The site on this YqcC family protein from an unclassified Pseudoalteromonas posed a problem of mixed chemistry: a binder had to cover aromatic and aliphatic side chains while accommodating the charged groups and loop backbone around them. All structures and effects described here were computed, with outcomes judged at the modelled interface, and none was measured.

Target sequence: MYDKTASLLQQLETQLQAHKLWQAEPIDAHLLHSGQPFCVDTLRFEQWLQFVFIVKMRVLVQNRAVLPSSIALTPMAEVQWPGRYLDVHKVLTALDQHLSHDAGGTYE

Starting binder, the initial parent sequence: SELKIVKFSDKELKEKVKNFEKLLKKIGVSSKKIKKYVKLVEKMLKKAKKEGKSQKEAEKEVIKKHPEAKKFMRFVRFFLLMVELALLAKANQ

Structure prediction before any mutation:
Amino acid sequence: MYDKTASLLQQLETQLQAHKLWQAEPIDAHLLHSGQPFCVDTLRFEQWLQFVFIVKMRVLVQNRAVLPSSIALTPMAEVQWPGRYLDVHKVLTALDQHLSHDAGGTYE
Amino acid sequence: SELKIVKFSDKELKEKVKNFEKLLKKIGVSSKKIKKYVKLVEKMLKKAKKEGKSQKEAEKEVIKKHPEAKKFMRFVRFFLLMVELALLAKANQ
Repeated sequence: MYDKTASLLQQLETQLQAHKLWQAEPIDAHLLHSGQPFCVDTLRFEQWLQFVFIVKMRVLVQNRAVLPSSIALTPMAEVQWPGRYLDVHKVLTALDQHLSHDAGGTYE
Repeated sequence: SELKIVKFSDKELKEKVKNFEKLLKKIGVSSKKIKKYVKLVEKMLKKAKKEGKSQKEAEKEVIKKHPEAKKFMRFVRFFLLMVELALLAKANQ
């Protein structure tokens, strides 16, 4: 569980870097404290992945904590990057499937 | 285990609905569709809180009654992931 999650998070970072979606400069702290616990109104999706999702998931993995049980990252990728960065989409799909095991799959 | 919607206060639910509205605006949903979907999500969360349902259970009921909402509910799941991450990360500091 945790080793595979850490591997997928590293693959996500690598693919964001390869597509120049990974930002080298620090993010402005006020963008993380916008009064929204999710920073949805201040961050682009790739910034949210880099500075919120990967950061928080790595803390949970390092501490062997409870991980999110329902992950749906691909809907945002499909809207933000339709037909672009397919390698990033593949890693996000793997994360969704790895962490969101649902025996029924009632939606498709 | 799934995050239970019943654990949110009414104030927290209203804030989540506002954040969902901002998400829909950010991804380019029209104003008319935003009002429709925000109202649907608000009803879903309030009903699920009253009945003590998980977010998955509430989502299944909405899709059963409103099959056209299936694609839209994927964005609700992303929003609820964002909520879950914030709660889990805070609990582990």

The first variant combined L23M and N92M. Binder L23, in helix 1, had rested on target V40 and M76, while loop residue N92 had touched target L60 and A65 and hydrogen-bonded through its backbone to N63. Predicted binding was weaker. The complex could not be modelled reliably, leaving the responsible edit unknown.

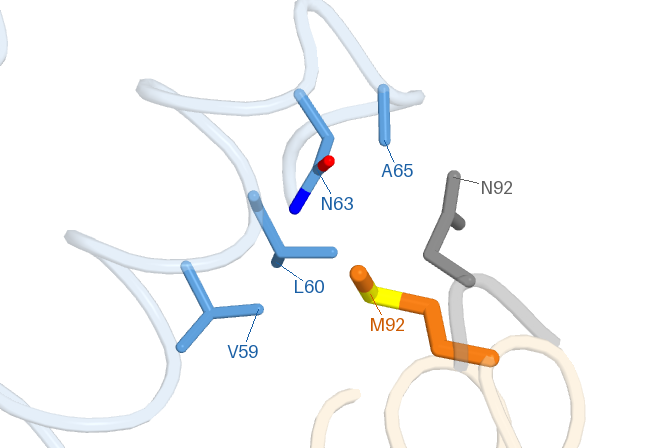
N92M beside target V59, L60, N63 and A65, with the old side chain gray, the new one orange and target residues blue. Here and below, any dashes link polar atoms that lie close in one sampled model; the text goes by what most predictions agree on, which may be fewer bonds.

E84D and L88V shortened side chains in binder helix 4. E84 had touched target P68 and hydrogen-bonded to the S69 backbone, and L88 had lain against target L60, V66, L67 and P68. The pair was predicted to impair binding. No dependable placement emerged, possibly because the shorter residues fell short of the target loop.

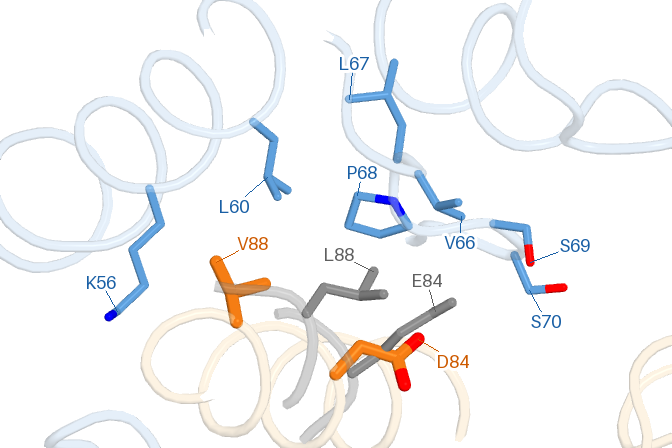
L88V and E84D near target L60 and V66 through S70.

K56R and R74L altered basic residues. Binder K56, in helix 3, had formed a salt bridge with target D102, and R74, in helix 4, had paired with target E78 and touched P75. Predicted binding weakened. The geometry was uncertain, although leucine could not have preserved the charge pairing with E78.

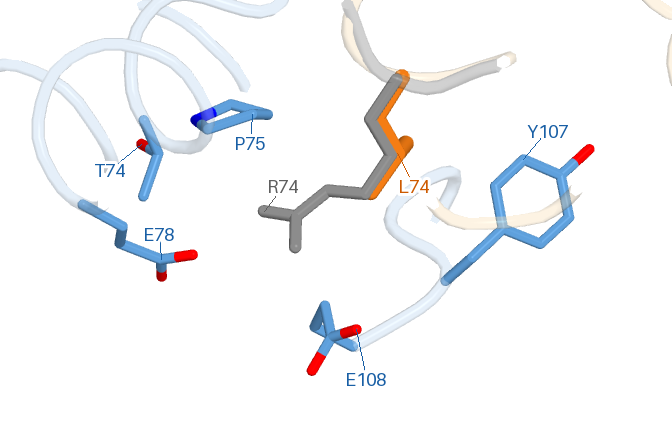
R74L near target T74, P75 and E78.

K26Y and M82W introduced aromatic rings. Binder K26, in helix 1, had touched target V40 and hydrogen-bonded to the backbone of V40 and L43; M82, in helix 4, had contacted target F38, V40 and W48. Binding was predicted to be weaker. No trustworthy structure resulted, but lost lysine hydrogen bonds or crowding by tryptophan were plausible causes.

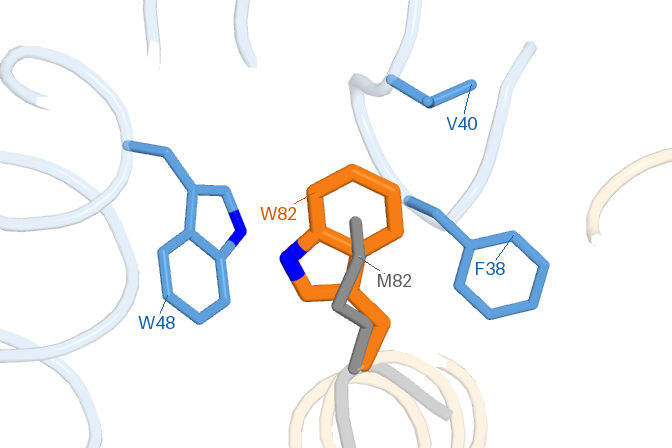
M82W with target F38, V40 and W48.

F78L and L88N both lay in helix 4. Binder F78 had sat among target F45, W48, L73 and M76, and L88 against L60 and V66 through P68. These edits were predicted to impair binding. The binder's position was unresolved; a smaller residue at 78 and a polar one at 88 may have reduced hydrophobic burial.

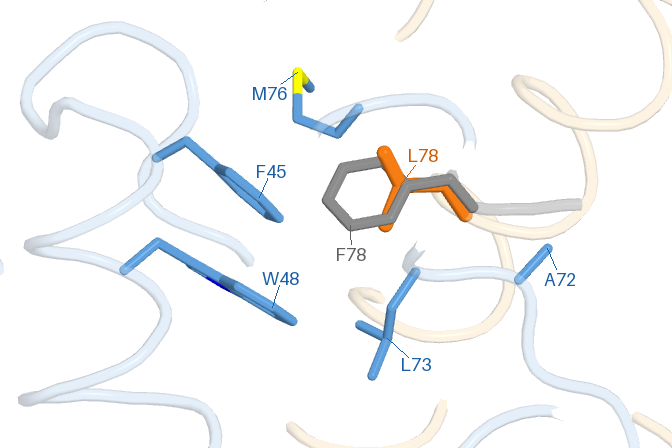
F78L among target F45, W48, L73 and M76.

E2M and E84Y replaced glutamates. Binder E2, in the N-terminal loop, had only grazed target S69, whereas E84 had contacted P68 and the S69 backbone. Predicted binding was stronger, and this variant became the parent sequence. M2 lay on target P68 and I71, while Y84 kept P68 and hydrogen-bonded to the V66 backbone. Binder L81 gained target W48 and F53, though L85 lost M57 and L88 lost V66 and P68. Uncharged side chains probably suited this largely nonpolar loop, but the edits' contributions were inseparable.

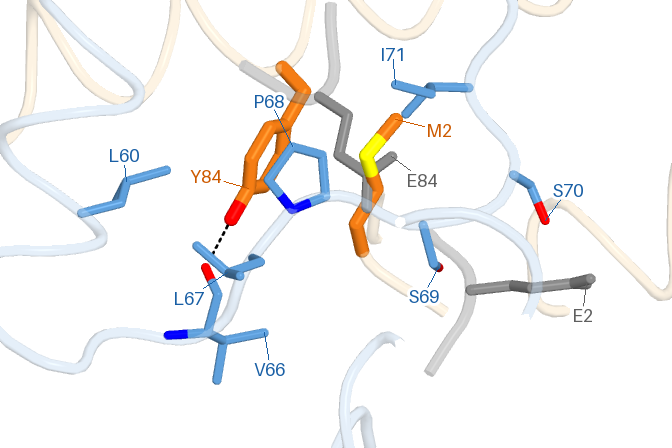
E84Y and E2M along target V66 through I71.

F75V and L85M changed helix 4, where binder F75 had covered target P75 and V79, and L85 had met target W48 and F53. Predicted binding was much weaker. No credible arrangement was found. Valine may have covered too little surface, or methionine may have fitted the aromatic rings less well than leucine.

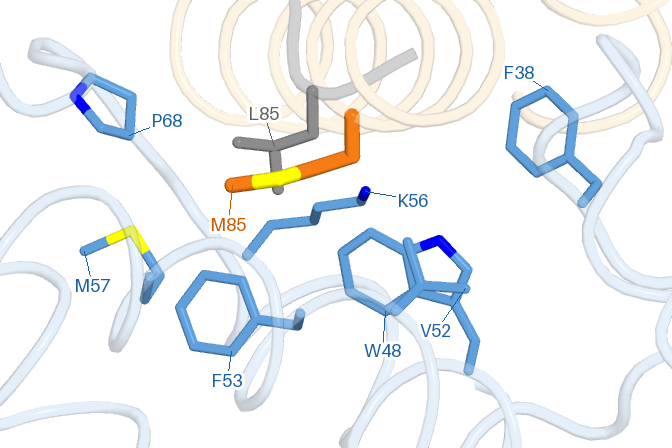
L85M near target W48, F53, K56 and M57.

K16M altered a helix 1 residue without a persistent target contact, and A89S a helix 4 residue that had brushed target K56. Together they were predicted to improve binding, and both entered the parent sequence. M16 reached target F38, and S89 hydrogen-bonded to target K56. Binder S1 also gained a backbone hydrogen bond with target S69, while M2 lost P68. Matching a nonpolar partner to the ring and a polar one to the lysine may explain the gain.

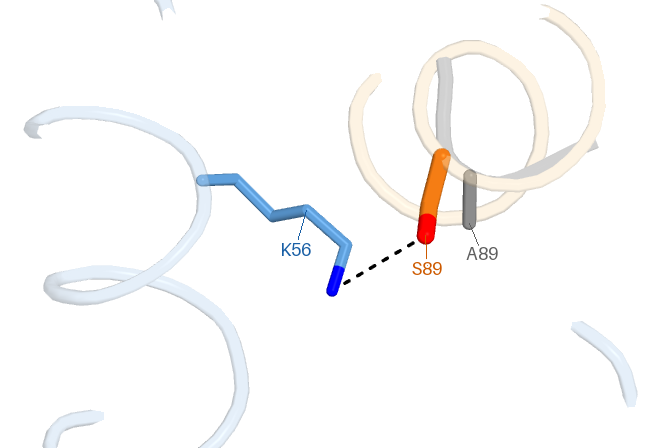
A89S beside target K56.

N19Q and L88Q placed glutamine in helices 1 and 4. Binder N19 had touched target F38 and V40, and L88 by then only L60. Predicted binding was essentially unchanged, so the parent sequence stayed. Q19 kept the same partners and Q88 had no lasting contact, suggesting that L88 contributed little here, unless the edits offset each other.

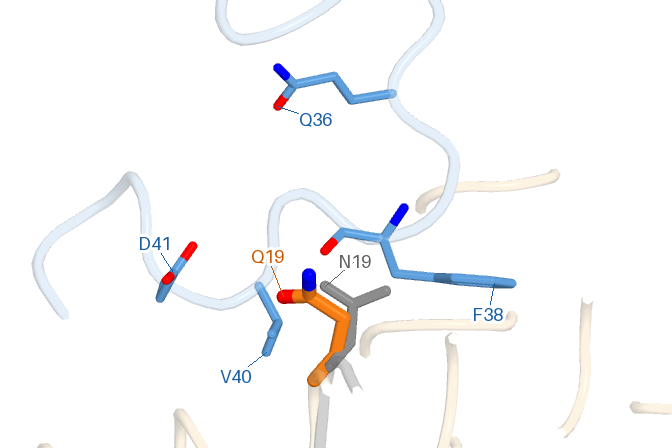
N19Q near target Q36, F38 and V40.

L81Y and V83M enlarged helix 4 residues. Binder L81 had been enclosed by target W48, F53, P68, I71 and L73, and V83 had touched F38. The variant was predicted to impair binding severely. It yielded no reliable model, perhaps because tyrosine was too bulky and polar for that enclosure, though V83M could also have contributed.

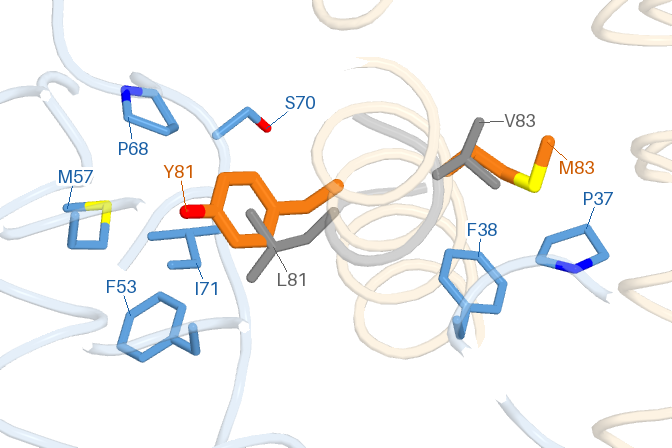
L81Y and V83M with target F38, F53, P68 and I71.

R74K and S89D followed. Binder R74 had engaged target T74, P75 and E78 through a hydrogen bond, packing and a salt bridge, respectively; S89 had hydrogen-bonded to target K56. Predicted binding held about level, and neither edit was kept. K74 retained only P75, whereas D89 formed a salt bridge with target K56 and a hydrogen bond with H33. Gains at one position may have balanced losses at the other.

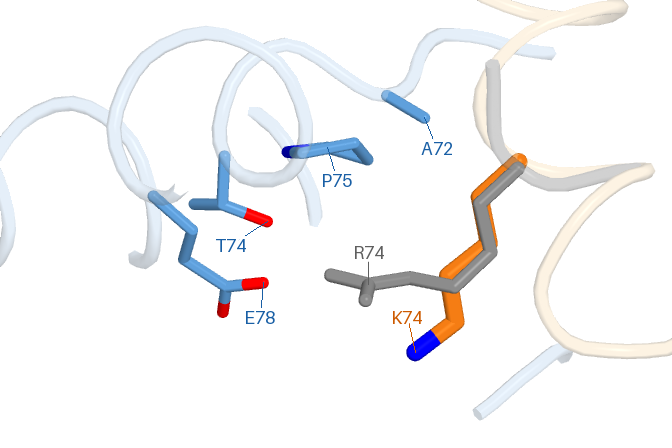
R74K near target T74, P75 and E78.

E15W and I27F added rings to helix 1, where binder E15 had skimmed target F38 and I27 had contacted M76 and V79. Predicted binding was weaker. W15 lay on target Q36 and P37, and F27 kept the isoleucine's partners. However, binder S1 lost its hydrogen bond to target S69 and N19 lost V40, so the added bulk may have shifted the binder.

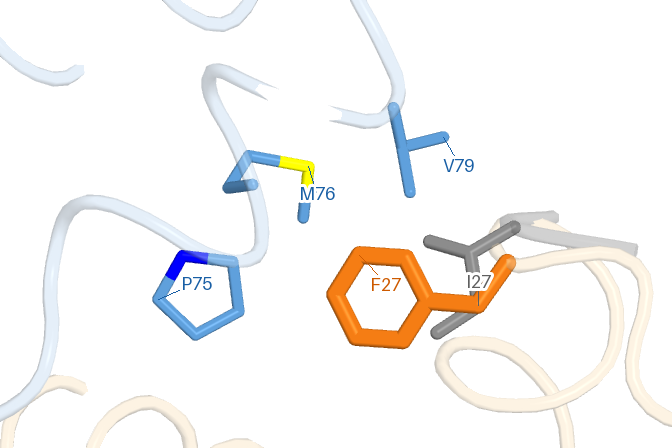
I27F by target P75, M76 and V79, with the old binder superimposed on the new pose.

N19Q was then paired with V41F. Binder N19 had touched target F38 and V40, while V41, in helix 2, had no regular target contact. Stronger binding was predicted, and both edits joined the parent sequence. Q19 kept F38 and hydrogen-bonded to target Q36; binder M2 and F79 regained target P68 and F38, respectively. F41 remained off the interface. Because N19Q had brought no gain alongside L88Q, its role was uncertain, and F41 may have acted indirectly.

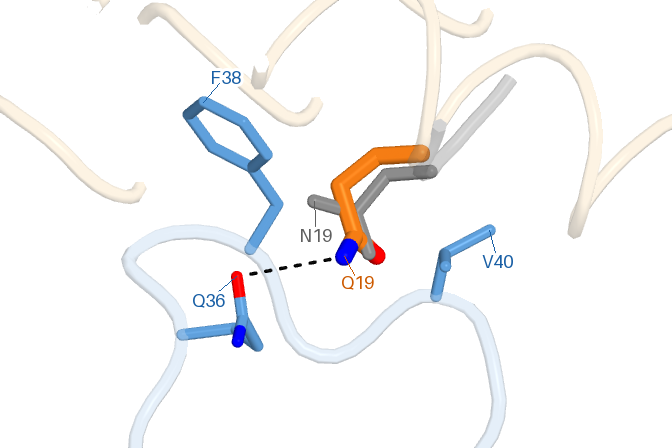
N19Q with target Q36, F38 and V40.

Q55N shortened a helix 3 residue that had grazed target S70, and M82L replaced the binder methionine lying on target V40 and W48. The combination was predicted to impair binding. N55 made no consistent contact, L82 kept both partners and added F38, and binder M2 lost target S69. These contacts did not clearly explain the decline.

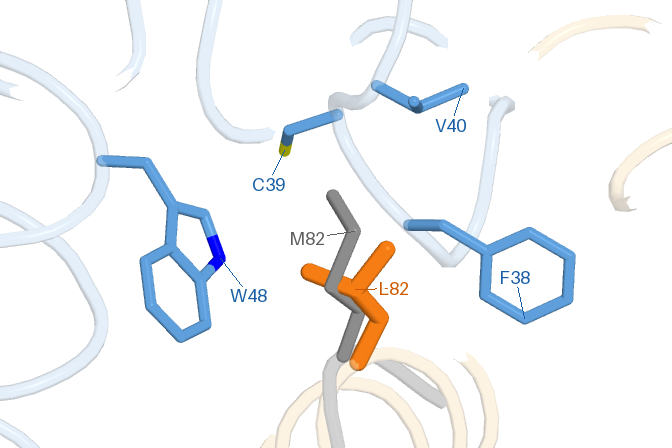
M82L with target F38, V40 and W48.

K26F and L85Y introduced aromatic residues. Binder K26 had hydrogen-bonded to the target backbone at V40 and L43, and L85 had touched target W48, F53 and K56. Predicted binding was far weaker. The complex had no well-defined structure. Phenylalanine could not supply the lysine's hydrogen bonds, and tyrosine may have fitted poorly in the leucine's place.

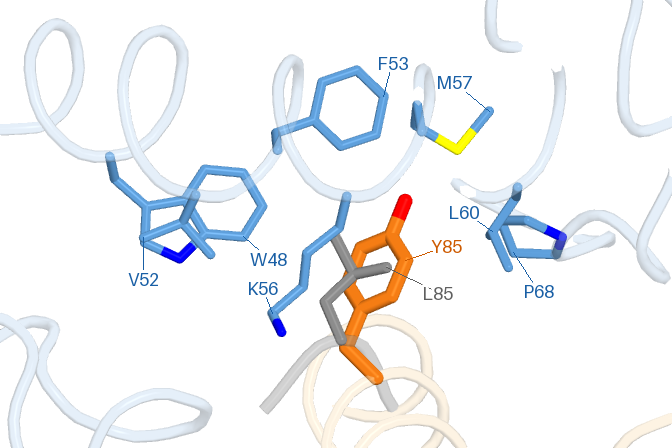
L85Y near target W48, F53 and K56.

E15Q and L23Y changed helix 1, where binder E15 had lightly touched target Q36 and L23 had spanned V40 and M76. Binding was predicted to weaken. Q15 met target F38, but Y23 kept only M76. The hydrogen bond from binder Q19 to target Q36 and the salt bridge from binder K56 to target D102 also disappeared, suggesting a poorer overall fit.

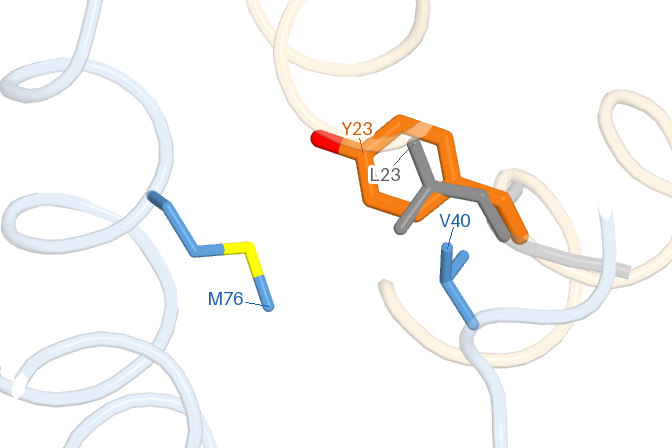
L23Y with target V40 and M76.

The best design carried E2M, K16M, N19Q, V41F, E84Y and A89S, and its predicted binding was much stronger than that of the starting binder.

Final sequence: SMLKIVKFSDKELKEMVKQFEKLLKKIGVSSKKIKKYVKLFEKMLKKAKKEGKSQKEAEKEVIKKHPEAKKFMRFVRFFLLMVYLALLSKANQ

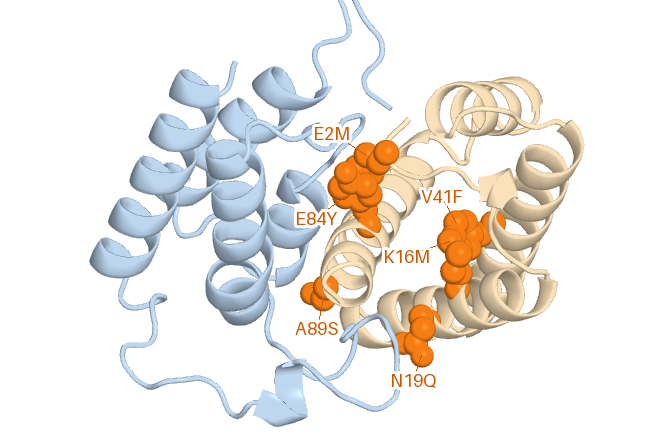
The final complex, with the target pale blue, the binder pale orange and side chains differing from the start as orange spheres.

Although paired edits left individual assignments tentative, the predictions favored a hydrophobic face on binder helix 4: phenylalanine at 75 and 78, leucine at 81 and 85, and methionine at 82, covering target W48, F53, M76 and their neighbors. Aliphatic L23 and I27 extended that face. At the margins, they favored methionine at 2 and tyrosine at 84 against target P68, and methionine at 16 against F38. The preferred polar partners were binder Q19 for target Q36, K26 for the V40 and L43 backbone, K56 for D102, R74 for E78, and serine, or perhaps aspartate, at 89 for target K56. The predictions argued against smaller residues at binder 75 and 78, aromatic replacements at 23, 26, 27, 81, 82 and 85, and even conservative hydrophobic swaps within the central face.